# Fitting a helical minibinder to an NttA domain

The target is a T2SS substrate NttA domain-containing protein from Gammaproteobacteria: MVKYKNLVLTCLFLTLLTISAAPKGMPKDAWLKSFMPAEVAWHCNDPKSPIKNDFKGSLAECNSKVTQLFVSCTTSVKNVSIPDVLVSRQEAIKYGSIVGECIGAYYFGGDHLKMFNAAQQKT

The starting binder has 69 residues: ESPSERYRRFVFWNRIRILIFAFEAYGGPPDEDVERRIEEILSSDDTLDEKLARVEALVDELWERLERR

Predicted complex (target, then binder):
Amino acid sequence: MVKYKNLVLTCLFLTLLTISAAPKGMPKDAWLKSFMPAEVAWHCNDPKSPIKNDFKGSLAECNSKVTQLFVSCTTSVKNVSIPDVLVSRQEAIKYGSIVGECIGAYYFGGDHLKMFNAAQQKT
Amino acid sequence: ESPSERYRRFVFWNRIRILIFAFEAYGGPPDEDVERRIEEILSSDDTLDEKLARVEALVDELWERLERR
């Protein structure tokens, strides 16, 4: 059974590139460089993705839209404040989850965005 | 499905994906058995909360084994 490219195809090369930074922490820019392609691929290709199941355009158009949301969520949205260094796997999980939730909140708007904003106000 | 339920389901799938990504980004090896075990959990009749807890426990177990090596 050969499935080595199923879950993290785009991360294989980036994992090799970022391993040297991982023991004590991963700089934000390196983290985002590896995370953005994986995030875009999941939202636009995974059969379980709510965005994939909603989006009406081509794959290229989905990738462009989700990339725009990723950039906005990591640079402009005030509720998303990523530390300059992610010091652990747990921090990568925490902030990666926040970025993904931000992408969905701004894609769907309405109640998703209200719930996202409410959740971020608690922190 | 209500907007609250759709939001909850979105948060669930987002969290699952991030757990896998972070495991591999910090040096966890890709592993077909890990993927299969996660798919078995996700395909079960458990609630979303139960599925999430089981996937988190699995990923934590695998990470602890890596730290012992």

The site is mostly helical, and binder helix 1 lies along it. The start of that helix meets target Phe108 and His112, its middle passes Glu39, Trp42 and Gly100, and its far end reaches Arg89, Ala92 and Ile93. Binder helix 3 also touches target Arg89.

All structures and binding effects described here come from prediction rather than measurement. Each design makes one swap in the parent sequence, meaning the best binder so far, and is compared with it.

## Helix 2 and the middle of helix 1

What does reversing a charge with E35R do? Predicted affinity stays about the same. Binder Glu35, on helix 2, only grazes target Lys3, and arginine finds no lasting partner. The binder shifts and its Tyr26 leaves target Arg89, at no evident cost. The swap is not kept.

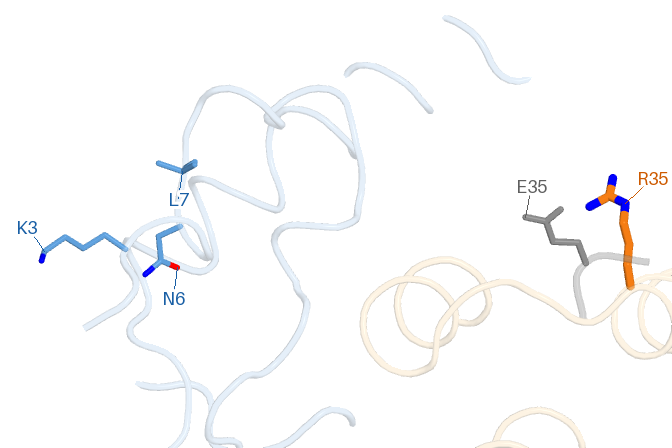
E35R is shown with the old side chain in gray, the new one in orange, and target Lys3, Asn6 and Leu7 in blue. Here and below, any dashes link polar atoms that lie close in one sampled model; a bond that most other predictions lack is treated as absent in the text.

How does the polar swap I18N fare on helix 1? Predicted affinity falls. Binder Ile18 rests against target Phe35, Ile93 and Gly96. Asparagine adds a hydrogen bond to the backbone of target Gly96 but loses Ile93. That bond probably cannot repay the cost of taking an amide out of water and into a greasy patch, and isoleucine stays.

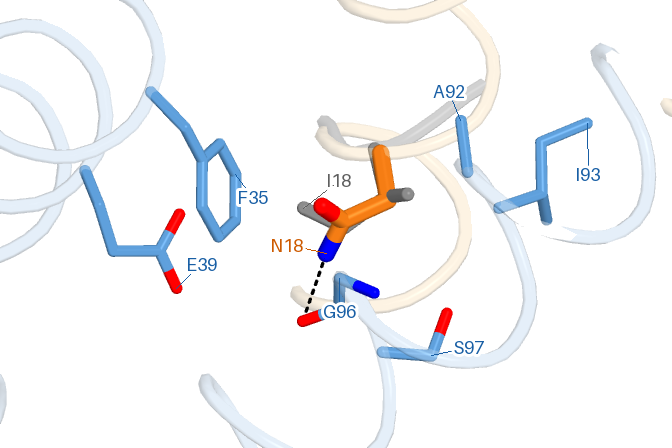
I18N appears among target Phe35, Ile93, Gly96 and Ser97.

What about a proline in helix 2, with E32P? There is little change in predicted affinity. Binder Glu32 only brushes target Lys3, and proline makes no regular contact. Binder Tyr26 again slips off target Arg89, and the parent sequence stands.

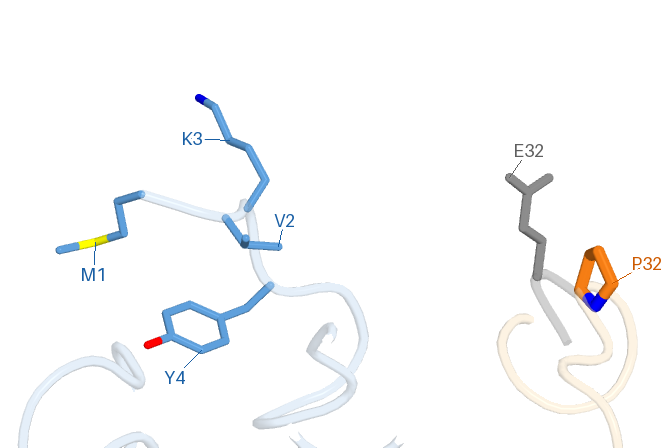
E32P is drawn with target Met1, Val2, Lys3 and Tyr4.

## The opening turns of helix 1

Does exchanging one positive residue for another, R9K, matter? Predicted affinity holds roughly level. Binder Arg9 has a marginal contact with target Pro50, which lysine does not maintain, and binder Phe21 loses target Phe35. Neither loss appears to count for much here, and arginine remains.

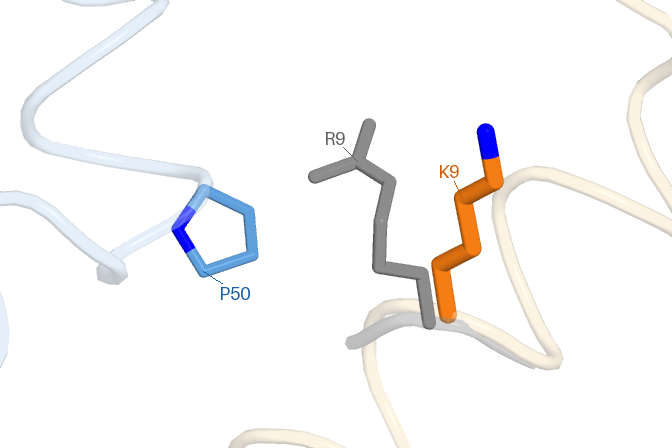
R9K is shown beside target Pro50.

What happens when S4E adds a negative charge? Predicted affinity is essentially unchanged. Glutamate lies against target Met115 just as binder Ser4 does, which suggests an undemanding contact. Elsewhere, binder Arg6 gains target His112 while binder Tyr26 loses target Arg89. The swap is left behind.

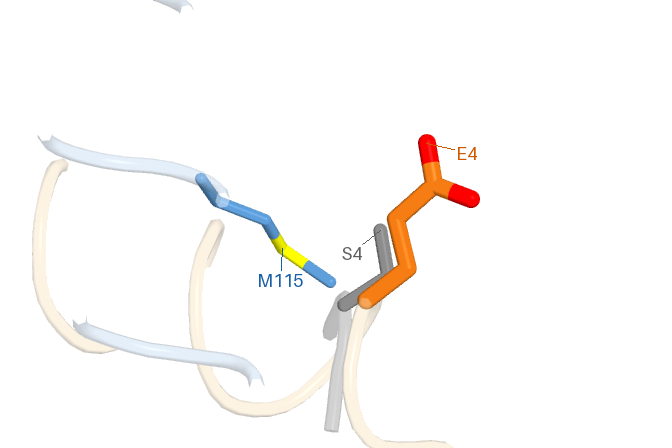
S4E is shown next to target Met115.

And if R6Q removes a positive charge? The design has about the same predicted affinity and is not adopted. Binder Arg6 leans on target Phe108, whereas glutamine only skims target His112. In this pose, the arginine's contact seems dispensable.

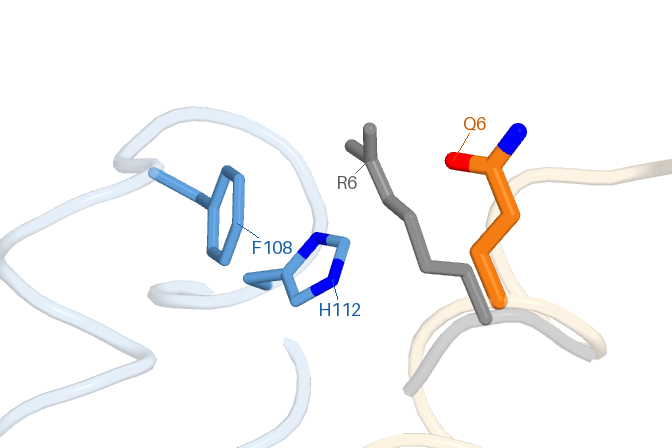
R6Q appears with target Phe108 and His112.

## Helix 3 and target Arg89

How does the smaller ring of W63H perform? Predicted affinity drops, so tryptophan stays. Binder Trp63 lies against target Arg89, and a broad indole ring is generally a good partner for arginine's flat, charged end. Histidine may offer too little surface, but this design cannot be placed reliably, so its contacts are unknown.

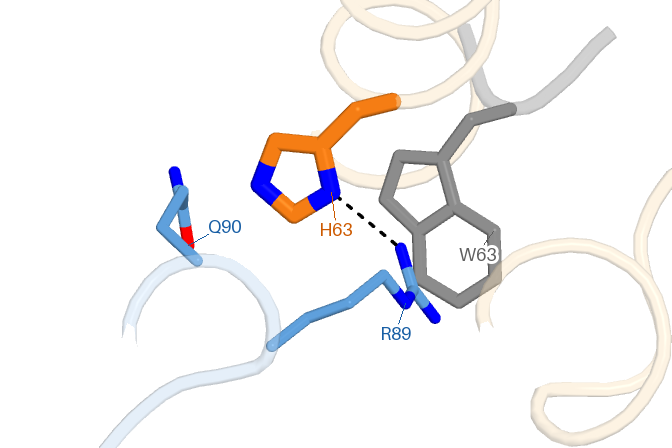
W63H is drawn with target Arg89 and Gln90.

What does lengthening an acid with D60E do? It leaves predicted affinity about where it was. Neither binder Asp60 nor its replacement holds a steady contact at this stage. Binder Tyr26 picks up target Ser20, binder Phe21 lets go of target Ala38, and the starting binder is still the parent sequence.

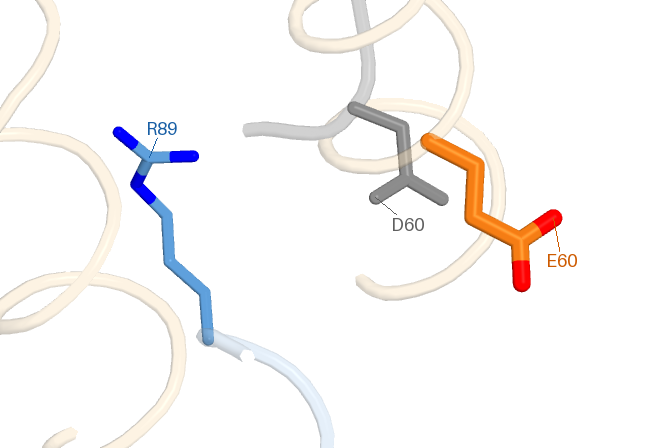
D60E is shown with target Arg89.

## The central face and tip of helix 1

What comes of trading an amide for a flexible, nonpolar side chain in N14M? Predicted affinity rises, and this design becomes the parent sequence. Binder Asn14 touches target Gly100 and hydrogen-bonds to the backbone of Ser97. Methionine gives up that bond, keeps Gly100 and reaches target Phe35 and His43, whose rings plausibly suit it.

The binder also resettles. Its Pro3 backbone bonds to target His112, its Tyr7 meets target Gly104 and its Phe10 meets target Ile51, while contacts with target Asp111 and Met115 are among those lost. The gain may owe as much to this new seating as to methionine's own packing.

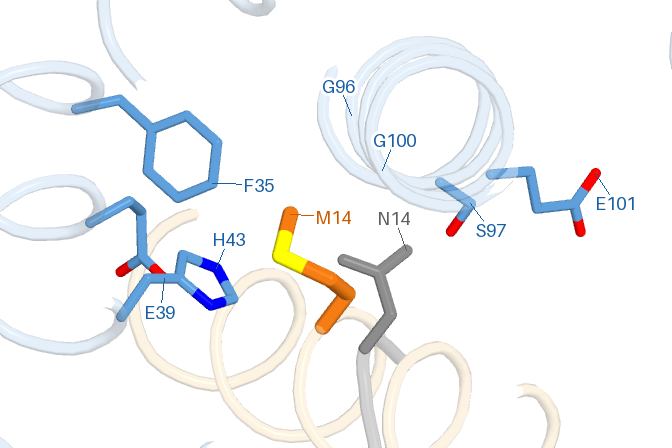
N14M is shown among target Phe35, His43, Ser97 and Gly100.

What if Y26E places an acid opposite target Arg89? Predicted affinity falls sharply. In the parent sequence, binder Tyr26 nestles against target Ser88, Arg89 and Ala92 and hydrogen-bonds to the backbones of Leu86 and Ser88. Glutamate forms a salt bridge with Arg89 but loses the rest. The pose moves too, breaking a distant salt bridge between binder Arg6 and target Asp54. A charge pair seems a poor substitute for the ring's close fit, and the swap is discarded.

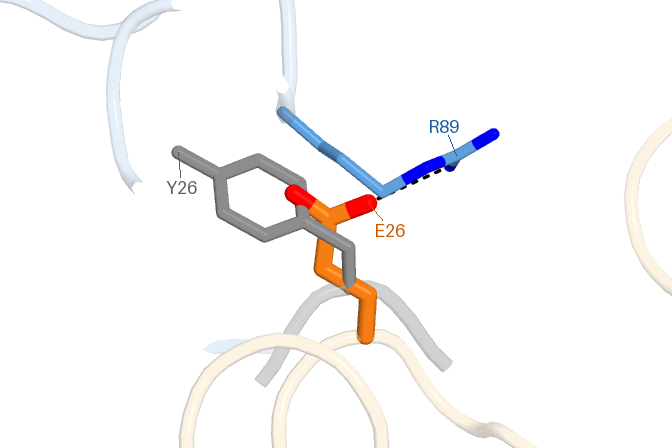
Y26E is drawn with target Arg89, the old binder overlaid on the new pose.

How does R15V turn out? It brings a large fall in predicted affinity, and arginine is retained. Binder Arg15 has only a faint contact with target Ser97 in this parent sequence, and the valine design has no dependable pose, so the contacts do not explain the loss. Valine's lower helix propensity or the missing charge could contribute.

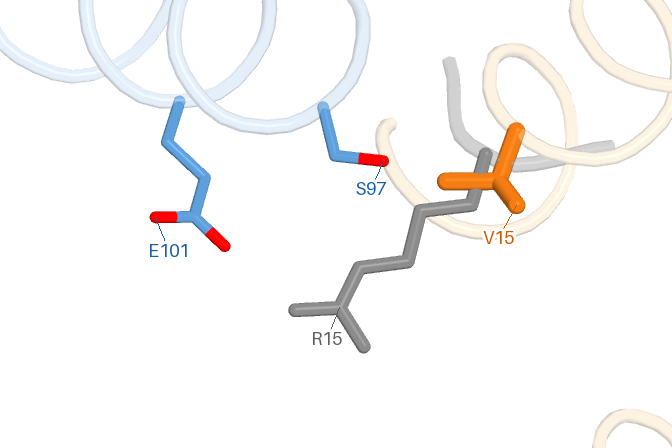
R15V is overlaid on the earlier design's pose, beside target Ser97 and Glu101.

What is the effect of a neutral side chain at position 17, with R17Q? Predicted affinity goes down. Binder Arg17 forms a salt bridge with target Glu39, lies against Trp42 and hydrogen-bonds to the backbone of Val8. Glutamine keeps only Trp42, and the binder shifts. Losing the charge pair is a likely cause, and the swap is dropped.

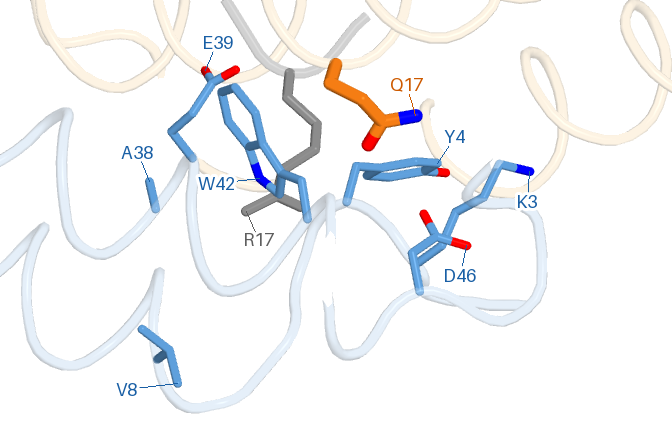
R17Q appears with target Val8, Glu39 and Trp42.

What does trimming one carbon with I18V do? Predicted affinity rises, and the swap joins N14M in the parent sequence. Before the swap, binder Ile18 touches target Phe35 and Gly96 but no longer Ile93. Valine sits against target Ile93 and Gly96. Elsewhere, binder Arg6 gains target Pro50, binder Tyr7 gains target Phe108, and binder Met14 exchanges target His43 for Ser97.

Read alongside I18N, this suggests that the position favors a compact, nonpolar group. Glycine has no side chain, so target Gly96 may let the helix approach closely when the residue facing it is small enough.

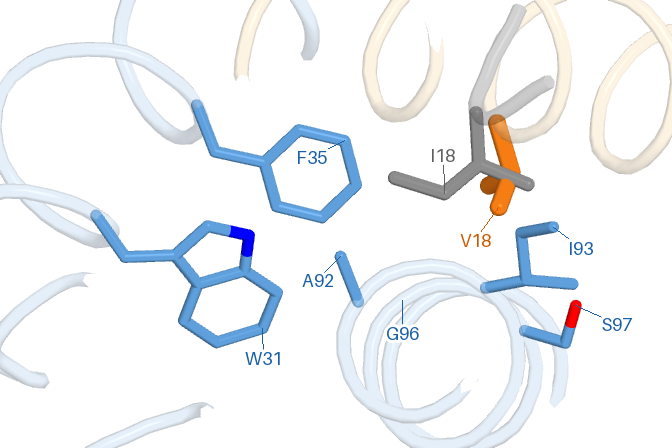
I18V is shown among target Phe35, Ile93 and Gly96.

How does R17Q behave with binder Val18 in place? This time predicted affinity falls steeply. Binder Arg17 now hydrogen-bonds to target His43 in addition to pairing with Glu39 and resting on Trp42. Glutamine keeps Trp42 and makes a hydrogen bond to Glu39, but the pose changes and binder Arg6 loses target Pro50, Asp54 and Phe108. A neutral hydrogen bond apparently cannot stand in for the salt bridge, so arginine stays.

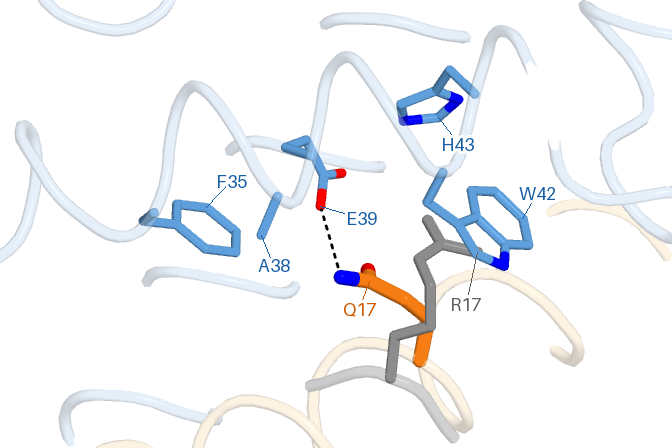
R17Q is drawn with target Glu39, Trp42 and His43.

## The patch around target Ala92 and Ile93

What happens when L19Y introduces an aromatic ring? Predicted affinity falls a long way, and leucine is kept. Binder Leu19 makes a simple hydrophobic contact with target Ile93. Tyrosine may be too bulky or too polar for that spot, though without a trustworthy pose for the design this remains a guess.

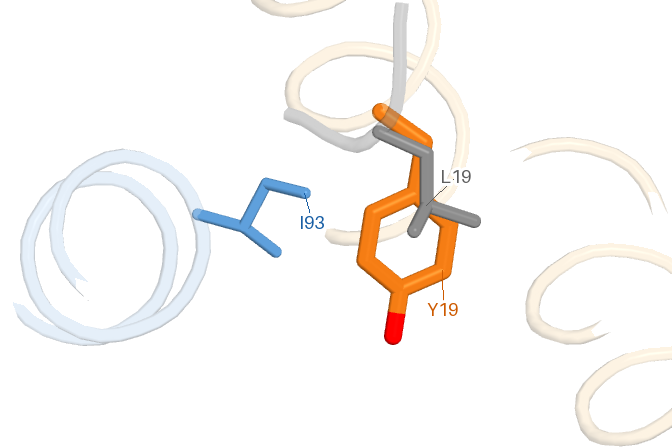
L19Y is shown beside target Ile93.

What about adding two methyl groups with A22V? The result is a large drop in predicted affinity. Binder Ala22 fits against target Ala92 and Ile93. Valine keeps both and adds target Arg89, but the binder moves: its Arg6 loses target Pro50 and Asp54, and its Tyr7 loses target Gly104. Extra bulk at one end probably levers the helix out of position at the other, so alanine remains.

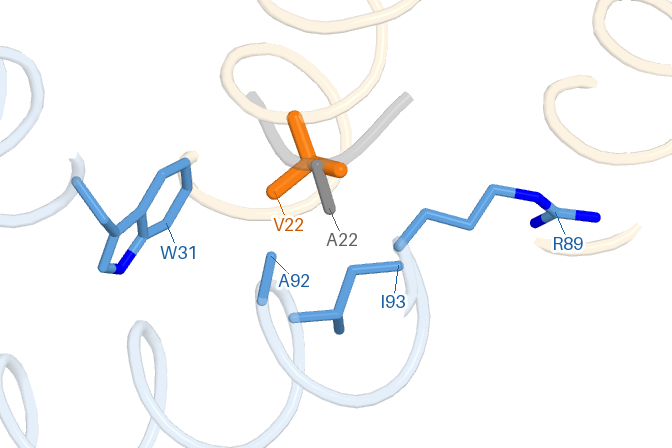
A22V appears with target Trp31, Arg89, Ala92 and Ile93.

How does Y26E fare in the current parent sequence? Predicted affinity again falls heavily, and the swap is rejected. Binder Tyr26 touches target Pro23, Ser88, Arg89 and Ala92 and retains its backbone hydrogen bonds. In a shifted pose, glutamate touches only Arg89, now without a salt bridge. Matching results in two backgrounds suggest that tyrosine anchors this end.

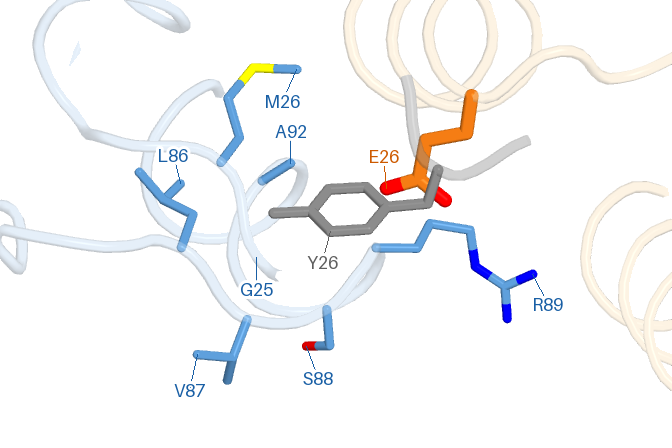
Y26E is shown with target Leu86, Ser88, Arg89 and Ala92.

## The whole interface

The best design is N14M/I18V, with a confidently modelled interface and a predicted affinity far above that of the starting binder.

Its sequence is: ESPSERYRRFVFWMRIRVLIFAFEAYGGPPDEDVERRIEEILSSDDTLDEKLARVEALVDELWERLERR

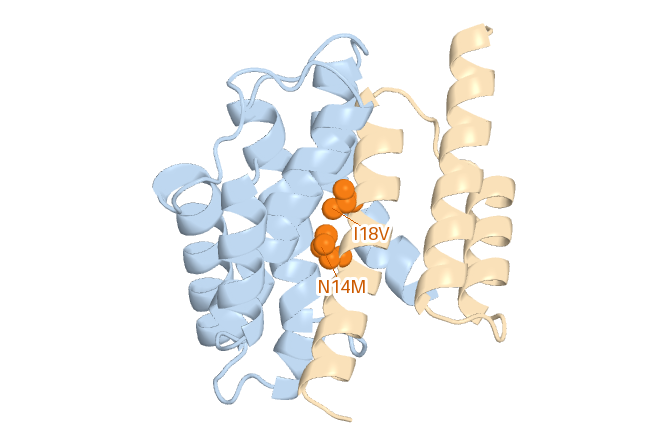
The final complex has the target in pale blue and the binder in pale orange, with the N14M/I18V side chains as orange spheres.

The predictions favor a helix with a closely fitted, largely nonpolar face: methionine at binder position 14 over target Gly100, valine at 18 over target Gly96, and leucine at 19 and a small alanine at 22 against target Ile93. They also favor arginine at 17 to pair with target Glu39, tyrosine at 26 to bond with the target loop at Leu86 and Ser88, and tryptophan at 63 against target Arg89. Binder Arg15 is preferred to valine for reasons that remain unclear. Binder Tyr7, Phe10, Trp13 and Phe21 supply aromatic packing, although no swap tests them.

Swaps at binder positions 4, 6, 9, 32, 35 and 60 make little predicted difference in the starting binder. That tolerance may not carry over to the final design, where binder Arg6, Arg9 and Asp60 make polar contacts with target Asp54, Lys48 and Arg89, respectively. The changes the predictions argue against are a polar residue at 18, extra bulk at 19 or 22, loss of arginine at 15 or 17, an acid at 26 and a smaller ring at 63.